User: The target is the small chain of a bacterial ribulose bisphosphate carboxylase.

Target sequence: MELRTVQQGTFAFLPPLTDEQIRDQLQWILDQGYVVSVEYTDDPSPRNLFWRMWGLPMFDVKDAAAVWLEFEACRKAFPDQYIKINGYDPIRQGQAVSFVAHWPDAGR

Starting nanobody: QLQLVESGGGLVQAGGSMRLSCAASGSIIGYTVGWHRQAPGKQRELVAAIYNGITFYDDSVKGRFTISRDNTKNTVYLQMNSLKVEDTAVYYCARNDAESPGYLYWGQGTQVTVSS

Predicted starting complex, target first:
Amino acid sequence: MELRTVQQGTFAFLPPLTDEQIRDQLQWILDQGYVVSVEYTDDPSPRNLFWRMWGLPMFDVKDAAAVWLEFEACRKAFPDQYIKINGYDPIRQGQAVSFVAHWPDAGR
Amino acid sequence: QLQLVESGGGLVQAGGSMRLSCAASGSIIGYTVGWHRQAPGKQRELVAAIYNGITFYDDSVKGRFTISRDNTKNTVYLQMNSLKVEDTAVYYCARNDAESPGYLYWGQGTQVTVSS
């Protein structure tokens, strides 16, 4: 499954991702020069336009392992919430990619 | 301990302009600083962020707001132009922490009120 250009949308059309798939997508996002951010919510409905941000966008993080640690910290803190990962293009000044990386029921 | 103090808020007519300041008691060099806002009854949302000249803007403010910083004054600014009534909120400055994932140091906030 290719995730490289996935935009955030309804979560029913993407299967749950493995940790390896998430790491691969993080590496690709960083390779494009995009800035990673992590967001979470307990309400994934399309009506919820506002997810909460975990920290701030990671402008200073170029290492996929360091981004992974931030995602892991969020997942540990909010295991019962949906977590999405965004890639922001700082040149175009817009979100280039967005995907849900954690579903609260995925490991059941 | 790091202190962040916002100033520059107040009452402004729709279409007007205002500049907010966030003065830091410690270094902002090498850190990300963000401006957030919270309107009555809504969740706090990130509006703009800056790191080393690279900027982020929420779509609702893009083209109207500009984040910048003055390293000699240890201060981050938010220039707000073409203000709308829906921009009314308490605006907060925040800086990330080097050792605590997801943790933010927050200021006390400054009220911005946009009247029609």

Model: Every structure and binding outcome here is a computer prediction, not a measurement.

User: Numbering each chain sequentially, the first swap is G102A in the binder's CDR3. The glycine only grazes target W54, G55 and E70. Tag the prediction: better, worse or tie?

Model: Worse, by a lot, with no reliable bound pose. The loop may need glycine's flexibility or lack of bulk. The starting design remains the parent sequence.

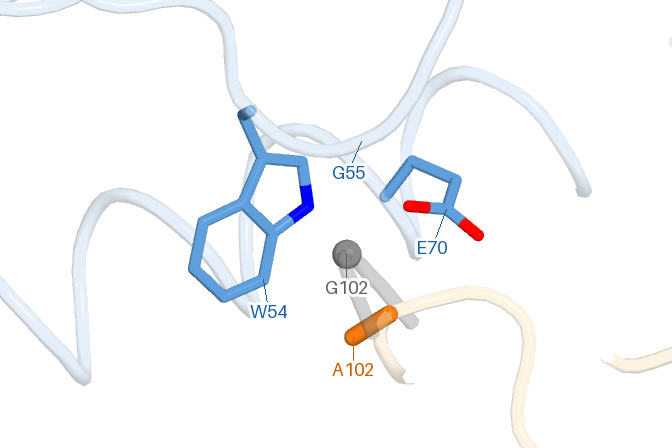
G102A laid onto the parent's pose near target W54, G55 and E70, with the old side chain gray, the new one orange and target residues blue. Throughout, dashed lines are the polar contacts of just the one model drawn; the text follows the consensus of the predictions, so the two can differ.

User: In CDR2, the backbone of T55 hydrogen-bonds to target Y88. Judge T55K: does predicted binding drop?

Model: Yes, it drops, and the binder's placement becomes uncertain. A long, charged side chain may fit poorly where the compact threonine sits.

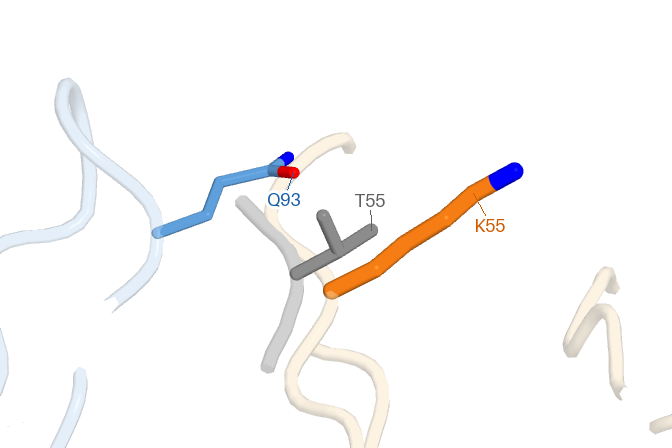
T55K beside target Q93.

User: G34 in CDR1 brushes target L56. How does G34P compare with the parent sequence?

Model: It is predicted to bind far more weakly and finds no convincing pose. Proline restricts the backbone and removes its amide hydrogen, which could distort the nanobody here.

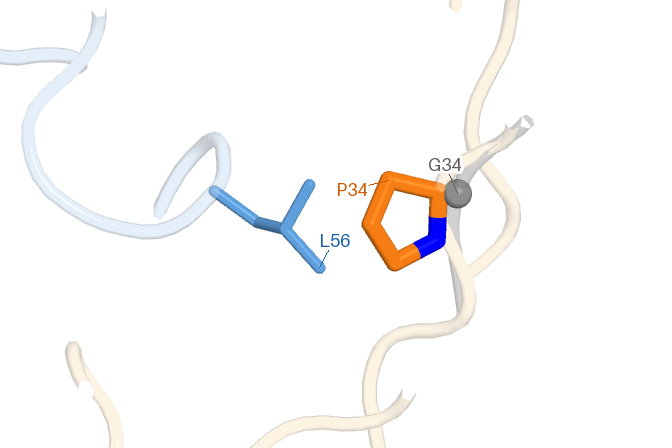
G34P overlaid on the parent's pose, with target L56.

User: Back to T55 and its backbone bond to target Y88. T55I: good idea or bad idea for binding?

Model: Bad idea; predicted binding falls sharply, and the docking is unreliable. Isoleucine is branched like threonine, so together with T55K this suggests that small size or the hydroxyl matters.

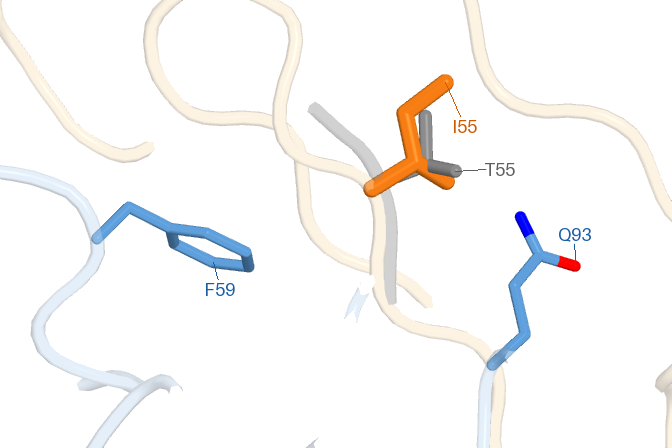
T55I overlaid on the parent's pose, with target F59 and Q93.

User: T32 in CDR1 rests against target L56 and F59. What is the expected outcome of T32L?

Model: Probably much diminished binding, with no dependable pose. The patch is hydrophobic, but the space may be too tight for leucine.

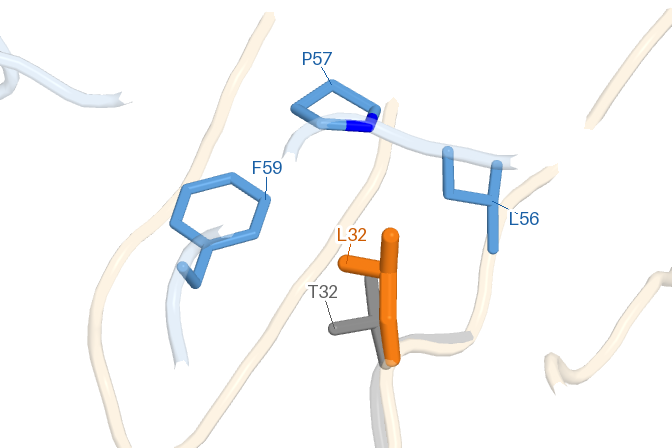
T32L overlaid on the parent's pose, with target L56, P57 and F59.

User: Y103 in CDR3 has no consistent contact with the target. Your verdict on Y103K: a help, a hindrance or neither?

Model: A large help, as predicted, and this variant becomes the parent sequence. The lysine makes no lasting contact either, and binder T55 loses its backbone bond to target Y88, so the contacts don't explain the gain. An effect on loop shape or overall charge is possible.

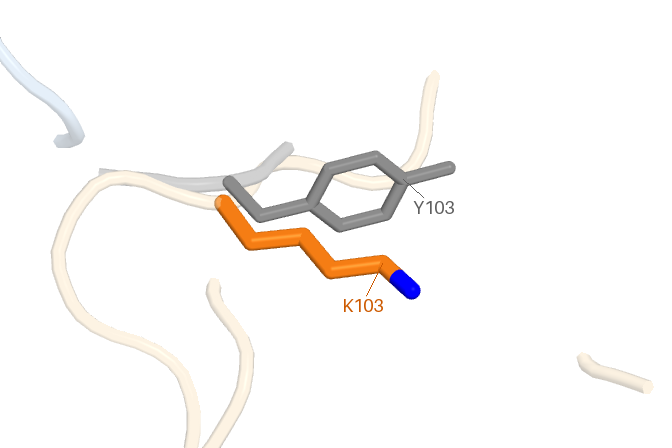
Y103K, with no target residue close enough to draw.

User: A94 in CDR3 lightly touches target L56. Is A94W, added to Y103K, better, worse or a tie?

Model: Far worse in the prediction, which cannot place the binder with confidence. The bulky indole probably has no room there.

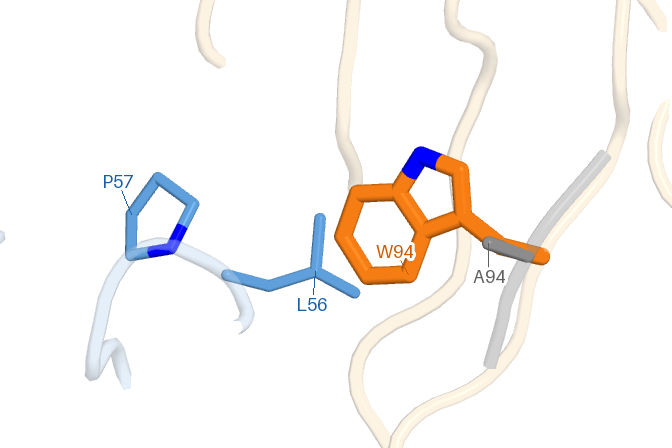
A94W overlaid on the parent's pose, with target L56 and P57.

User: V33 in CDR1 has only marginal contact with target L56. Does binding drop with V33M?

Model: No, predicted binding holds about steady. Methionine also just skims L56, and binder T55 regains its backbone bond to target Y88. The position seems to tolerate this change, but the swap isn't carried forward.

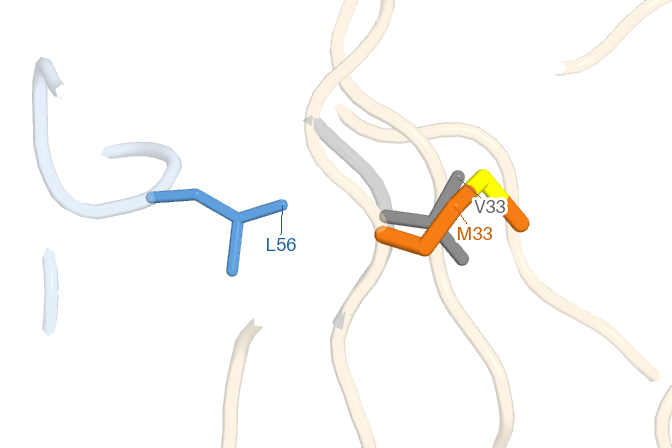
V33M beside target L56.

User: This round repeats T32L, now with Y103K present, again replacing the threonine against target L56 and F59. How does it compare with the parent sequence?

Model: It is modelled as binding much more weakly, again without a settled pose. The same loss in both backgrounds supports the idea that space is limited.

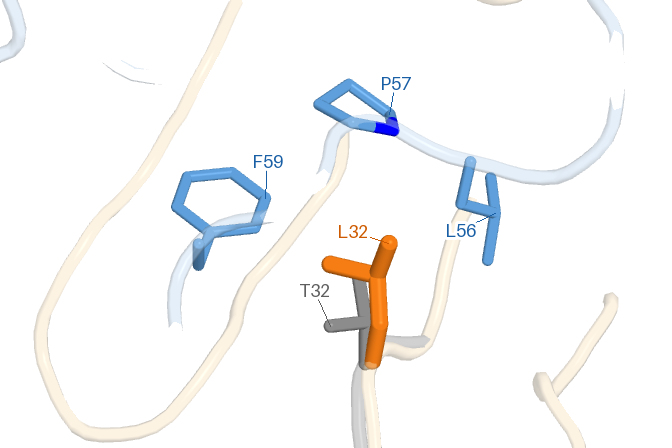
T32L overlaid on the Y103K parent's pose, with target L56, P57 and F59.

User: In the current parent sequence, the backbone of G102 hydrogen-bonds to target E70. G102I: good idea or bad?

Model: Bad idea; computed binding drops. Isoleucine leans on target W54, but the E70 bond goes, and binder P101 loses contact with target A73. Since alanine also hurts, in the earlier background, the loop may prefer a shape that glycine adopts most easily.

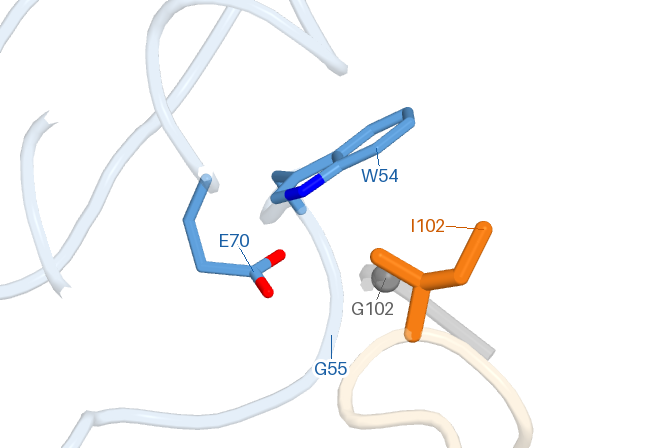
G102I near target W54, G55 and E70.

User: L104 in CDR3 lies against target G55 and L56. What should I expect from L104K?

Model: Probably far weaker binding, and no trustworthy pose emerges. Leucine likely covers this nonpolar spot, where lysine would have to bury a charge.

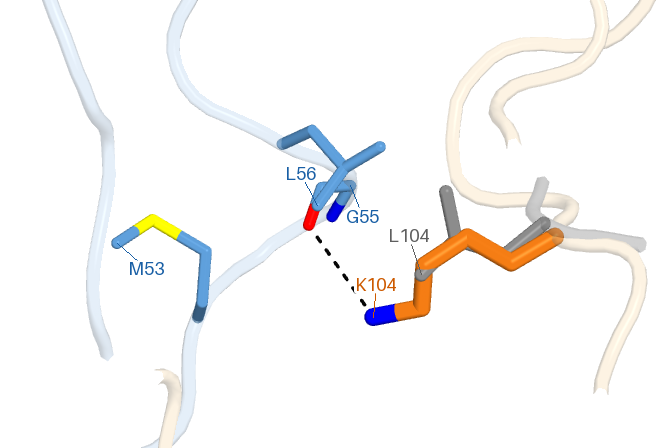
L104K overlaid on the parent's pose, with target M53, G55 and L56.

User: Back to A94, which scarcely reaches target L56. Is A94I a help, a hindrance or neither?

Model: A major hindrance to predicted binding. Isoleucine does pack against L56, and binder T55 recovers its backbone bond to target Y88, so the contacts alone don't account for the loss. With tryptophan also failing, extra bulk here may strain the binder.

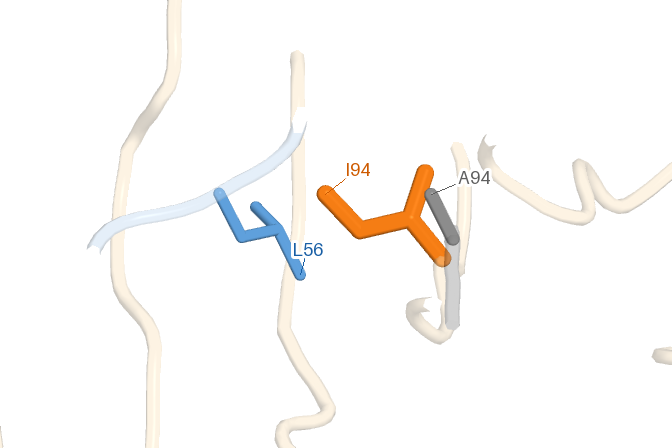
A94I beside target L56.

User: F56 in CDR2 sits against target F59 and Y88. Tag F56Y: better, worse or tie?

Model: A predicted tie, or close to it. Tyrosine keeps both contacts and adds target P57, suggesting that the shared aromatic ring does the work. The parent sequence keeps F56.

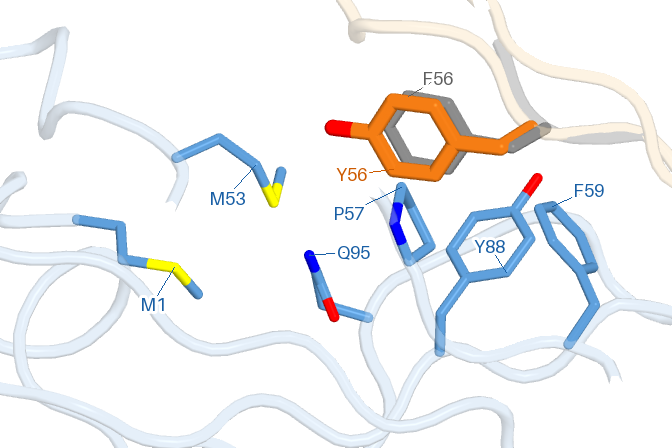
F56Y among target residues including P57, F59 and Y88.

User: In the parent sequence, T55 now hydrogen-bonds to target Q93 through both backbone and side chain. Does binding drop with T55Y?

Model: Yes, the predicted drop is steep. Tyrosine makes a backbone bond to target Y88, but the bonds to Q93 disappear. It has a hydroxyl too, so the losses with lysine, isoleucine and tyrosine point to a need for something short as well as polar.

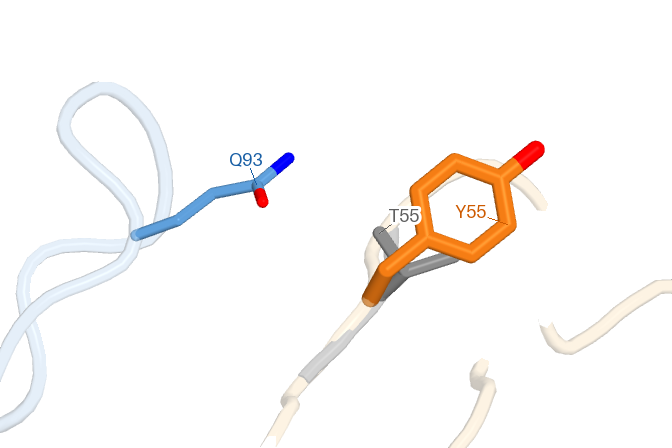
T55Y beside target Q93.

User: Y51 in CDR2 presses against target F59 and D60. How does Y51V bind compared with the parent sequence?

Model: Far more weakly, by the prediction. The binder takes a different pose, with the valine against target F11. The large ring probably helps anchor CDR2 at target F59, and valine may be too short to do so.

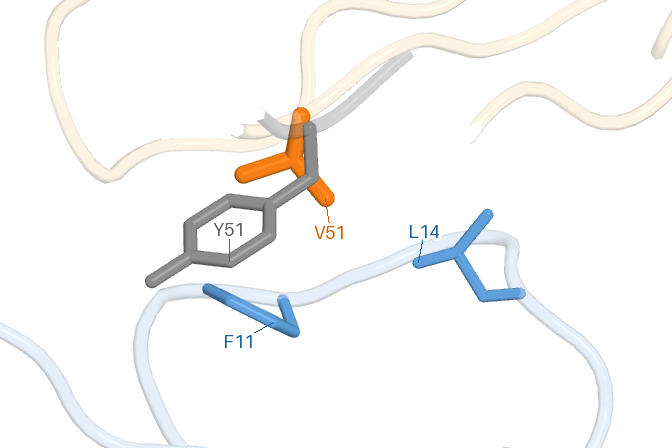
Y51V with the parent binder laid onto the new pose, near target F11 and L14.

User: P101 in CDR3 contacts target E70 and A73. P101R: good idea or bad?

Model: Good idea; predicted affinity rises, and the swap joins the parent sequence. Arginine lies along target M58, V61 and E70 and forms a salt bridge with target D60. Binder F56 gains contact with target P57 and binder Y57 gains a backbone bond to target Y88, while binder G102 loses its bond to target E70. A long, positive side chain plausibly suits this mix of nonpolar and acidic residues, though removing proline may also reshape the loop.

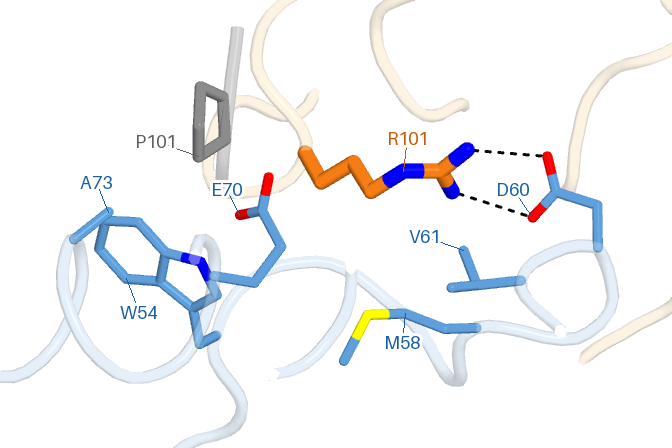
P101R among target residues including M58, D60, V61 and E70.

User: Which design is best overall?

Model: Y103K+P101R, which has a confidently modelled interface and is predicted to bind far better than the start.

Its sequence: QLQLVESGGGLVQAGGSMRLSCAASGSIIGYTVGWHRQAPGKQRELVAAIYNGITFYDDSVKGRFTISRDNTKNTVYLQMNSLKVEDTAVYYCARNDAESRGKLYWGQGTQVTVSS

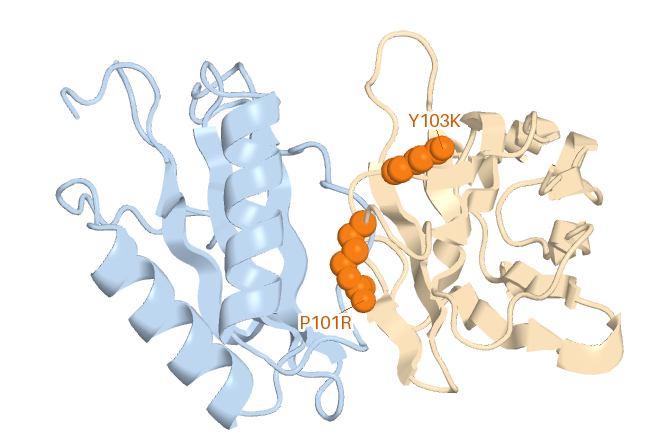
The whole complex, with the target pale blue, the binder pale orange and the Y103K+P101R side chains as orange spheres.

User: What does this target want from a binder?

Model: The predictions favor close, largely nonpolar cover of the target loop from M53 to F59. Binder T32, L46 and L104 surround target L56, while binder T32, A49, Y51, I54 and F56 gather around target F59. On the binder, that means keeping tyrosine at 51, leucine at 104 and either phenylalanine or tyrosine at 56.

Polar contacts flank this patch. Binder T55 and K62 hydrogen-bond to target Q93, the backbone of binder Y57 bonds to target Y88, and binder R101 pairs with target D60. Position 55 does best with the short, polar threonine. Positive side chains are favored at binder 101 and 103, although the large gain at 103 comes without a steady contact.

In the binder, the predictions argue against lysine at 104, proline at 34 and added bulk at T32, T55, A94 or G102, even where the larger side chain makes a new contact.